The target is cytochrome c oxidase subunit 6b-3 from Mesangiospermae.

Target sequence: MEDEIELKTAPADFRFPTTNQTRHCFTRYIEFHRCTTAKGEDANECERFAKYYRALCPGEWVDKWNEQRETGTFPGPL

Starting nanobody, numbered sequentially rather than by an antibody scheme: QVQLVESGGGLVQAGGSLRLSCAASGSFFDILLMGWYRQAPGKQREVVATSLVDSPPSYADSVKGRFTISRDNDKNTVDLQMNNLKPEDTADYYCRATVLFRGGKIAGYWGQGTQVTVSS

Co-folded model of the target and the binder:
Amino acid sequence: MEDEIELKTAPADFRFPTTNQTRHCFTRYIEFHRCTTAKGEDANECERFAKYYRALCPGEWVDKWNEQRETGTFPGPL
Amino acid sequence: QVQLVESGGGLVQAGGSLRLSCAASGSFFDILLMGWYRQAPGKQREVVATSLVDSPPSYADSVKGRFTISRDNDKNTVDLQMNNLKPEDTADYYCRATVLFRGGKIAGYWGQGTQVTVSS
């Protein structure tokens, strides 16, 4: 439950995750990249963060954030 | 469309304390990351502390144990409590936020800065 989208009694047409889901999604994304920077891209201990953000984040958002990282336009330190 | 306003800077004697505050306002879906950076004369801007939701704060080694970052998500504010200040902490201090907009776009915003001067 802690790693999933909050139960949506809200509409199936929520085009956006809840604020809580968004914050957890982003935090797990940042933690993954901090982990791989410190320990190597293939470090097994980092993979749990990736599983979390992939489950929580809209795929379109992750694609955009990855592009920003590749182009040097990602805001904030990783 | 997003503004960050810092406050709390000033002149303080070595060993003293200051508390900086930053308030975010404007049009956004959410604020994902807030933090403090500083720039001393003649040096590059460096990260001081960052705050993520549901994660321990991150601090520069030079300030660990002396500075504490705290965040109020209801007010969209982030504070930096600075204790046991040293002359080398003298710098312009800048608030930064990573802001989320509809559709998943994120962008970074800077405040205008607040000056901290620590006299020996």
């Amino acid at each position: 439950m802690e790693d999933e989208i909050e139960l949506k009694t809200a509409p199936a047409d929520f085009r956006f995750p809840t604020t809580n889901q968004t914050r957890h999604c982003f935090t797990r994304y940042i933690e993954f990249h901090r982990c791989t920077t410190a320990k190597g891209e293939d470090a097994n201990e980092c993979e749990r963060f990736a599983k979390y953000y992939r489950a929580l984040c809209p795929g379109e958002w992750v694609d955009k954030w990855n592009e920003q990282r590749e182009t040097g336009t990602f805001p904030g330190p990783l | 469309q997003v503004q960050l306003v810092e406050s709390g800077g000033g002149l303080v004697q070595a060993g003293g304390s200051l508390r900086l505050s930053c308030a975010a306002s404007g049009s956004f879906f959410d604020i994902l990351l807030m933090g403090w950076y500083r720039q001393a004369p003649g040096k590059q801007r460096e990260v001081v502390a960052t705050s993520l939701v549901d994660s321990p704060p991150s601090y520069a080694d030079s300030v660990k144990g002396r500075f504490t970052i705290s965040r109020d998500n209801d007010k969209n504010t982030v504070d930096l409590q600075m204790n046991n200040l040293k002359p080398e902490d003298t710098a312009d201090y800048y608030c930064r936020a990573t802001v989320l907009f509809r559709g998943g776009k994120i962008a970074g915003y800077w405040g205008q800065g607040t000056q901290v001067t620590v006299s020996s």

All structures and outcomes described here come from computation, and none has been measured by experiment.

## Variant 1

The binder mutations L32F in CDR1 and T98V and I106L in CDR3 together give a predicted affinity gain. F32 keeps the leucine's contacts with target T22, R23 and F26 and also reaches W65. V98 gives up a hydrogen bond to the target P75 backbone but lies against both P75 and G76. L106 adds target F26 while retaining contact with W65, F74 and P75 and a backbone hydrogen bond to Q68.

Elsewhere, binder R96 now hydrogen-bonds to the P75 backbone. Binder D30 stops packing against target R23 but keeps their salt bridge, and binder Y37 and S55 lose contact with target P77 and E31, respectively. Fuller coverage of the target's aromatic residues plausibly outweighs these losses. The variant becomes the incumbent, the design that new mutations are made on and compared with.

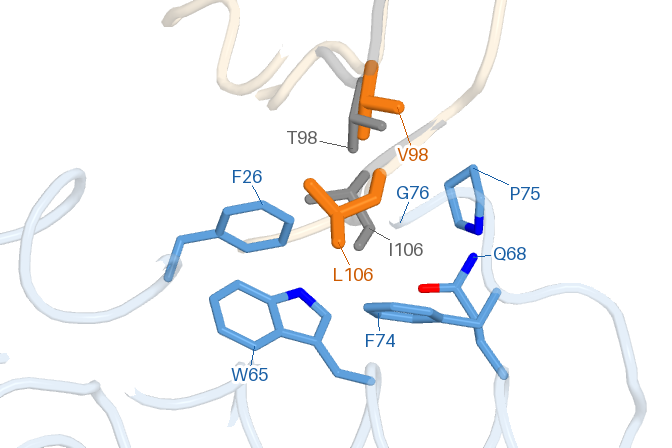
Binder I106L and T98V near target F26, W65, F74 and P75, with old side chains in gray, new ones in orange and target residues in blue. The close-ups each come from a single predicted structure, whose polar contacts are dashed; the text follows the consensus of the predictions, so the two can differ.

## Variant 2

Modelling estimates that V98L, L100E and L106D, all in CDR3, greatly diminish binding. No reliable pose emerges. In the incumbent, binder V98 rests on target P75 and G76, L100 on W61, and L106 among F26, W65, F74 and P75. Burying two carboxylates against this nonpolar surface would be costly and is the likeliest explanation. The incumbent stands.

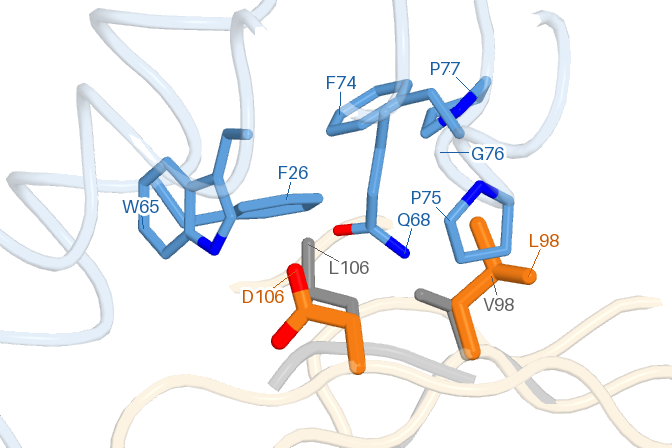
L106D and V98L, overlaid on the incumbent's pose, near target F26, W65, F74 and P75.

## Variant 3

With D30P and F32W in CDR1, the binder is likely much looser than the incumbent. It cannot be placed with confidence and is not kept. Proline cannot form the salt bridge that binder D30 makes with target R23, and it restricts the loop backbone. Tryptophan may be too large for the space F32 occupies among target T22, R23, F26 and W65. Either could be responsible.

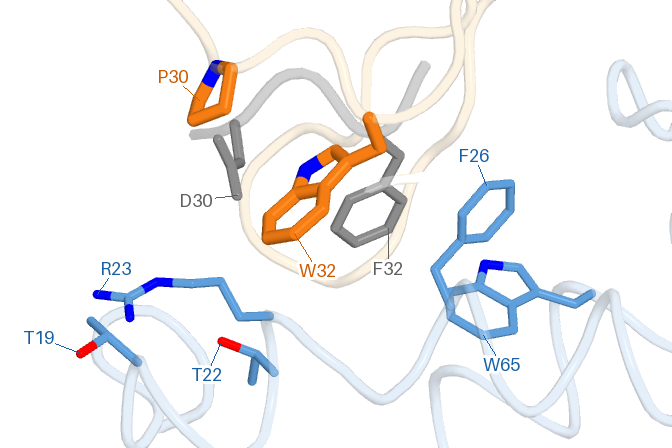
F32W and D30P with target T22, R23, F26 and W65.

## Variant 4

For V53I and D54G in CDR2 with V98T and G104N in CDR3, predicted binding deteriorates sharply. No dependable complex is obtained. Glycine removes the binder D54 side chain, which hydrogen-bonds to target H24 and pairs with R28. I53 adds bulk near target R23, and T98 restores a polar group beside P75. Binder G104 bonds to target W65 through its backbone, so a side chain there might crowd the contact or alter the loop. The causes cannot be separated, and the incumbent remains.

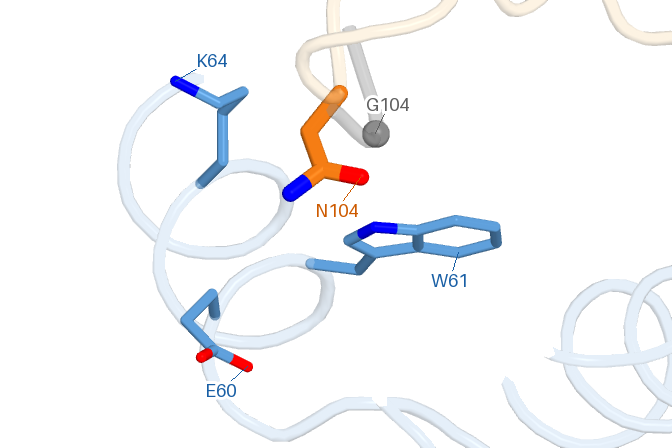
G104N, overlaid on the incumbent's pose, near target E60, W61 and K64.

## Variant 5

The combination of D30G and L33S in CDR1 with L52I and D54E in CDR2 is a large predicted loss for binding. The pose is unresolved and the variant is dropped. G30 forfeits the salt bridge to target R23, and S33 offers less nonpolar surface to target P77. I52 reshapes a side chain that lies against target F26, I30 and P77, while E54 extends the carboxylate that engaged target H24 and R28. Several disturbances may be adding up.

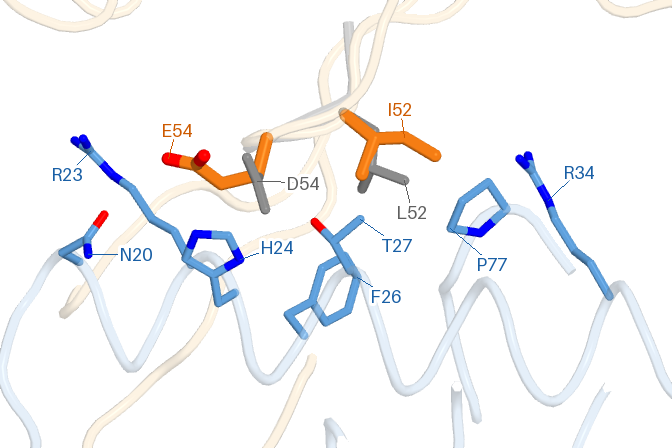
L52I and D54E with target H24, F26, T27 and P77.

## Variant 6

D54Y in CDR2 and G104N in CDR3 are flagged for a large possible affinity loss. No credible pose is found, so the incumbent stays. Tyrosine replaces a compact acid with a bulky ring beside target H24 and R28. Asparagine again replaces the binder glycine that hydrogen-bonds to target W65. Its recurrence casts suspicion on G104N, but crowding at binder position 54 could equally explain this result.

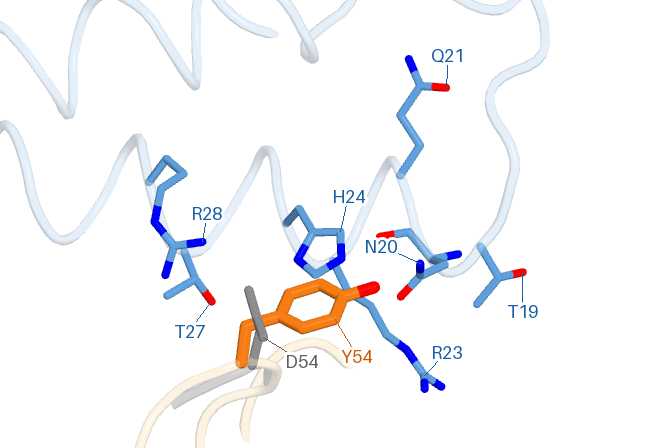
D54Y, overlaid on the incumbent's pose, near target R23, H24, T27 and R28.

## Variant 7

The model estimates that D54S in CDR2 and L100I in CDR3 boost binding. Binder S54 loses the aspartate's hydrogen bond to target H24 and salt bridge with R28, but still lies against H24 and makes a backbone hydrogen bond to R28. I100 touches target W65 as well as W61. Binder F29 also gains contact with W61, while binder V98 loses target G76.

The charge at position 54 is evidently dispensable in this combination. Better burial of the two target tryptophans may supply the gain, although neither mutation is tested alone. This variant becomes the incumbent.

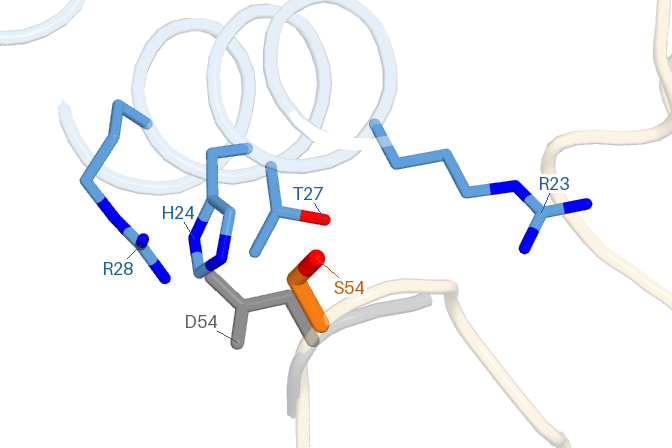
D54S with target R23, H24, T27 and R28.

## Variant 8

L33K in CDR1 with G108S in CDR3 yields a binder that is likely looser than the incumbent. The nanobody adopts a different pose. Whereas binder L33 rests on target P77, K33 lies against E67 and forms salt bridges with E67 and E70. Binder S108 has no consistent contact, where glycine grazed target P75. The lysine may favor an acidic site at the expense of the nonpolar interface. Neither mutation is retained.

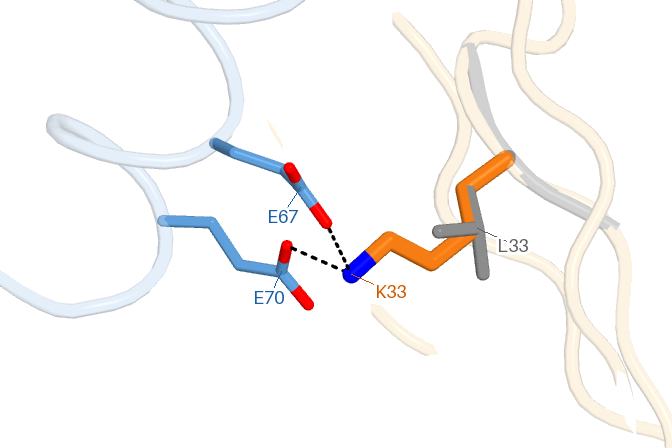
L33K near target E67 and E70, with the earlier binder overlaid on the new pose.

## Variant 9

With D30Y in CDR1, S54T and S55H in CDR2, and R96L in CDR3, predicted binding falls steeply. The complex has no trustworthy pose. Two polar links lose the side chains that make them: binder D30 to target R23, and binder R96 to the target P75 backbone. T54 adds a methyl group near target H24, and H55 enlarges a residue that only brushed T27. The lost links are a reasonable but unproven cause. The incumbent is unchanged.

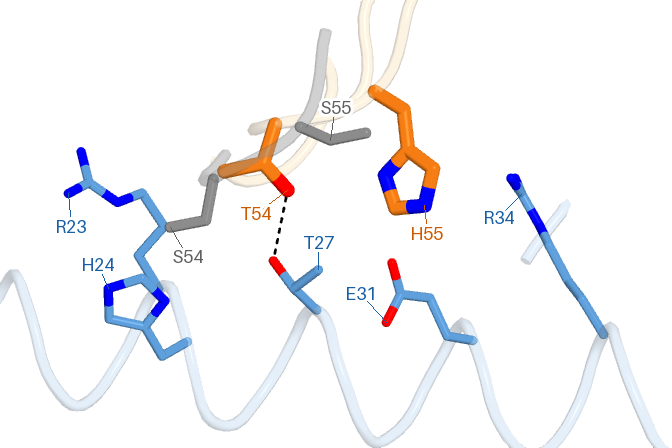
S54T and S55H with target H24, T27 and E31.

## Variant 10

L33K in CDR1 with R96Q and G108S in CDR3 amounts to a predicted loss for binding. The pose shifts again, and binder K33 trades contact with target P77 for a salt bridge to E70. Q96 lacks the arginine's hydrogen bond to the target P75 backbone and only skims E70, while S108 makes no stable contact. Variant 8 shifts with R96 intact, so R96Q is not needed for the displacement. The incumbent is kept.

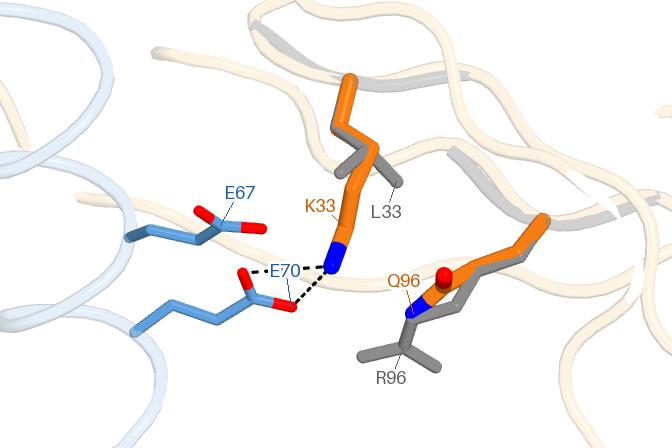
L33K and R96Q near target E67 and E70, with the earlier binder overlaid on the new pose.

## Variant 11

D30G and F32N in CDR1 with I100D and K105R in CDR3 carry a flag for a large possible affinity loss. No convincing pose results. N32 and D100 put polar groups where binder F32 covers target T22, R23, F26 and W65 and binder I100 covers W61 and W65. G30 also removes the salt bridge to target R23. These changes probably matter more than the conservative K105R, at a position only marginally in contact with target K64 and Q68. The variant is discarded.

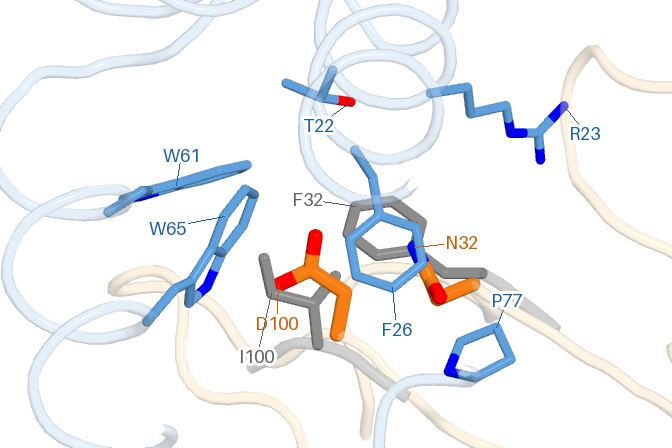
F32N and I100D, overlaid on the incumbent's pose, near target R23, F26, W61 and W65.

## Variant 12

F29Y and L33Y in CDR1 with A107S and G108S in CDR3 are estimated to strengthen binding. The mutated residues keep their partners: binder Y29 lies on target W61, Y33 lies on P77, and both serines lightly touch P75. The contact gained is between binder F32 and target W61.

Aromatic rings commonly stack well on proline, which may suit Y33, but the contacts do not identify which mutation helps. G108S is tolerated here, pointing to K33 as the likelier problem in variants 8 and 10. All four mutations enter the incumbent.

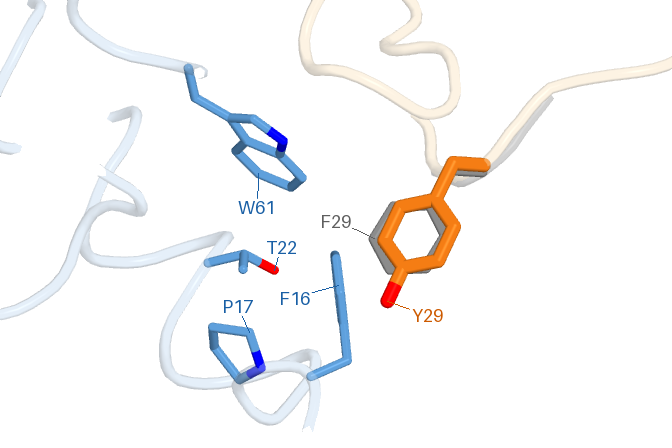
F29Y with target F16, P17, T22 and W61.

## Variant 13

Combining F32Y in CDR1, V53D in CDR2 and G104I in CDR3 gives a binder expected to be far looser than the incumbent. Its placement is uncertain and it is set aside. Y32 adds a hydroxyl to a ring surrounded by target T22, R23, F26, W61 and W65. D53 replaces a valine that lies along target R23 and bonds to T27 through its backbone, and any attraction to the arginine fails to rescue the variant. I104 may distort the backbone contact with target W65.

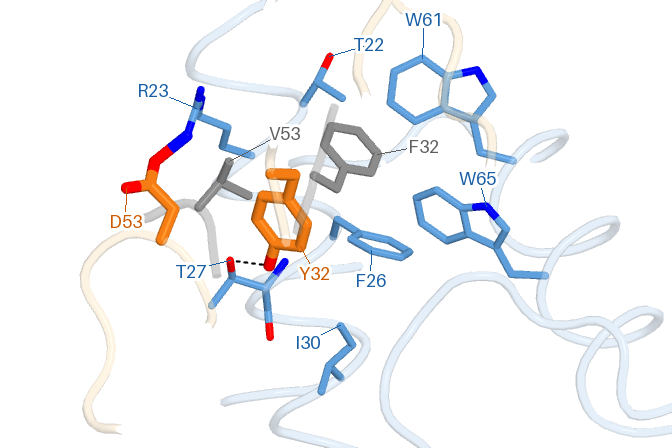
F32Y and V53D with target R23, F26, T27, W61 and W65.

## Variant 14

For Y33K in CDR1 and S107A in CDR3, modelled binding deteriorates markedly. In an altered pose, binder K33 leaves target P77 and forms salt bridges with E67 and E70, while A107 loses the serine's faint contact with target P75. Alanine at 107 is compatible with the original pose in earlier incumbents, so the lysine is the probable cause. The incumbent holds.

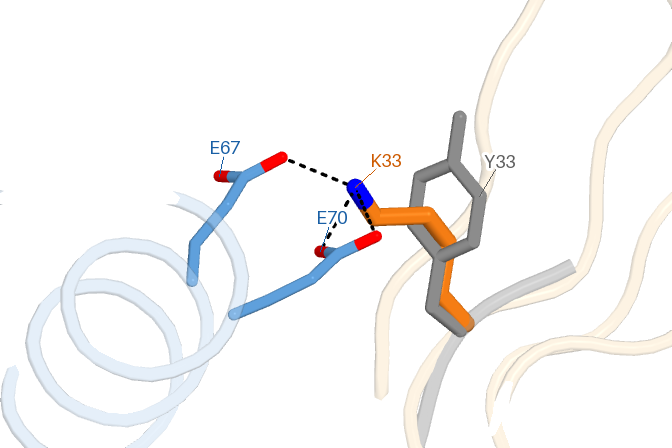
Y33K near target E67 and E70, with the earlier binder overlaid on the new pose.

## Variant 15

L52I and S55T in CDR2 with L106I and S108E in CDR3 represent a major predicted loss for binding. No pose is well supported. The isoleucines move the side-chain branch closer to the backbone where binder L52 meets target F26 and T27 and binder L106 meets F26, W65, F74 and P75. T55 and E108 alter peripheral contacts with target T27 and P75. A poorer fit around F26 is possible, but the starting design accommodates I106, and the contacts do not explain so large a drop. Nothing is carried forward.

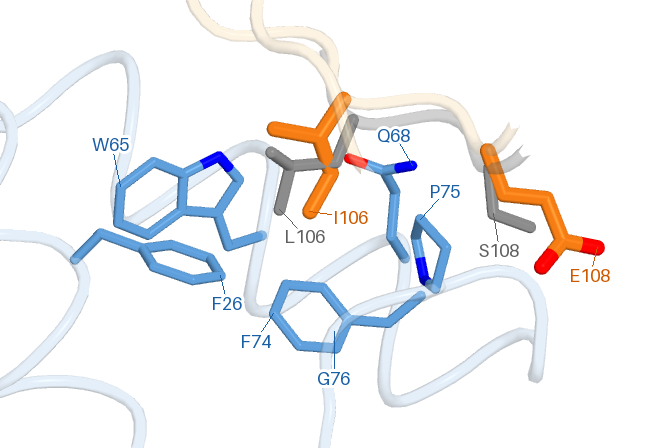
L106I and S108E with target F26, W65, F74 and P75.

## Variant 16

Y33K in CDR1 and R96Q in CDR3 are flagged for a substantial possible drop in affinity. Binder K33 again exchanges target P77 for a salt bridge with E70 in a different pose. Q96 loses the hydrogen bond to the target P75 backbone and scarcely reaches E70. Every variant with K33 is displaced and fares worse, suggesting that the new salt bridges do not repay the loss of the original arrangement. The incumbent remains.

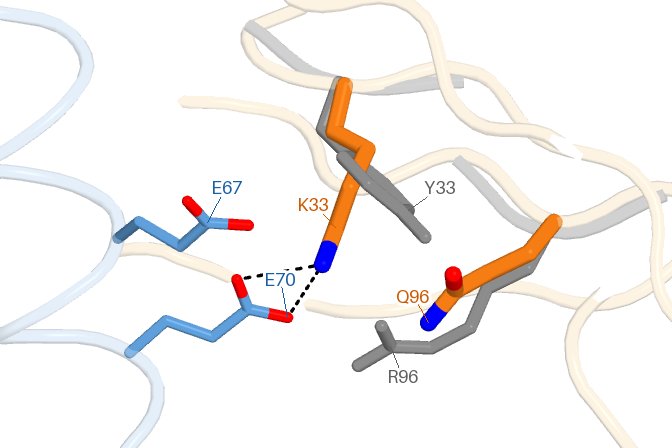
Y33K and R96Q near target E67 and E70, with the earlier binder overlaid on the new pose.

## Variant 17

The model estimates that Y29F in CDR1, V53I and S54G in CDR2, and G104L in CDR3 strongly diminish binding. It finds no reliable pose, and the variant is not kept. Binder F29 contacts target W61 in an earlier incumbent, so that reversion is an unlikely cause. I53 adds bulk beside target R23, and G54 removes the side chain next to target H24. L104 replaces the glycine bonded to target W65. Every replacement of G104 accompanies a large decline, though always alongside other mutations.

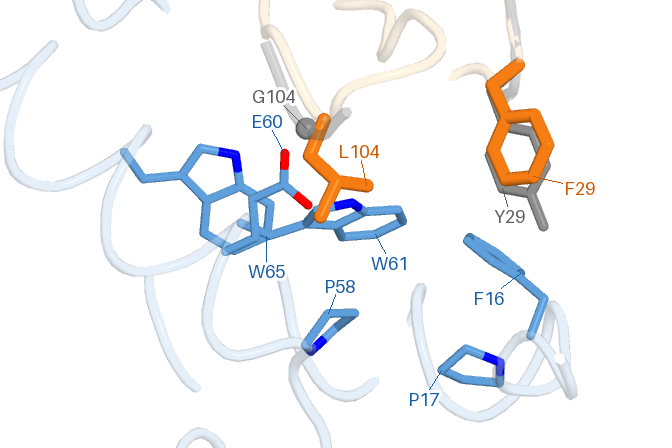
G104L and Y29F, overlaid on the incumbent's pose, near target P17, E60, W61 and W65.

## Final design and target preferences

The best design overall is variant 12, which carries F29Y, L32F, L33Y, D54S, T98V, L100I, I106L, A107S and G108S. Its predicted binding is far better than that of the starting nanobody, and its modelled interface is of moderate confidence.

Final sequence: QVQLVESGGGLVQAGGSLRLSCAASGSFYDIFYMGWYRQAPGKQREVVATSLVSSPPSYADSVKGRFTISRDNDKNTVDLQMNNLKPEDTADYYCRAVVIFRGGKLSSYWGQGTQVTVSS

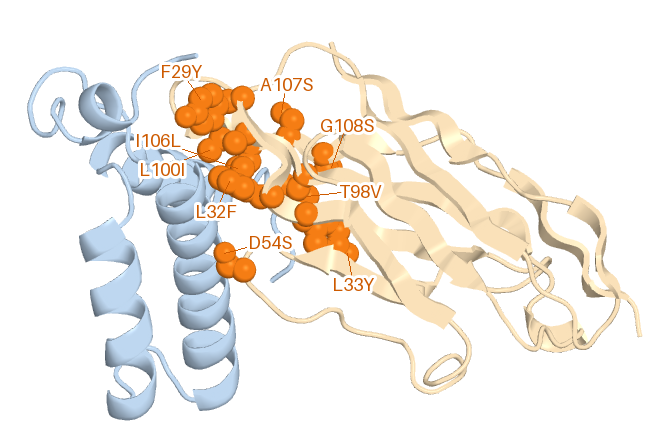
The final complex, with the target in pale blue, the binder in pale orange and side chains that differ from the start as orange spheres.

The predictions favor close nonpolar coverage of target F26, W61, W65, F74, P75 and P77. On the binder, this comes from phenylalanine at 32, aromatic rings at 29 and 33, and aliphatic side chains at L52, V98, I100 and L106. Polar links complete the interface: binder D30 pairs with target R23, and binder R96 bonds to the target P75 backbone. Binder V53, S54, G104 and L106 use their backbones to hydrogen-bond to target T27, R28, W65 and Q68, respectively. Serine suffices at 54, and glycine is the safest choice at 104.

The predictions most consistently disfavor lysine at binder position 33, despite its salt bridges. They also argue against acids at 53, 100 and 106, larger or more polar residues at 32, and removal of D30 or R96. Because every variant combines mutations, these preferences are inferred from patterns and are not established for any single substitution.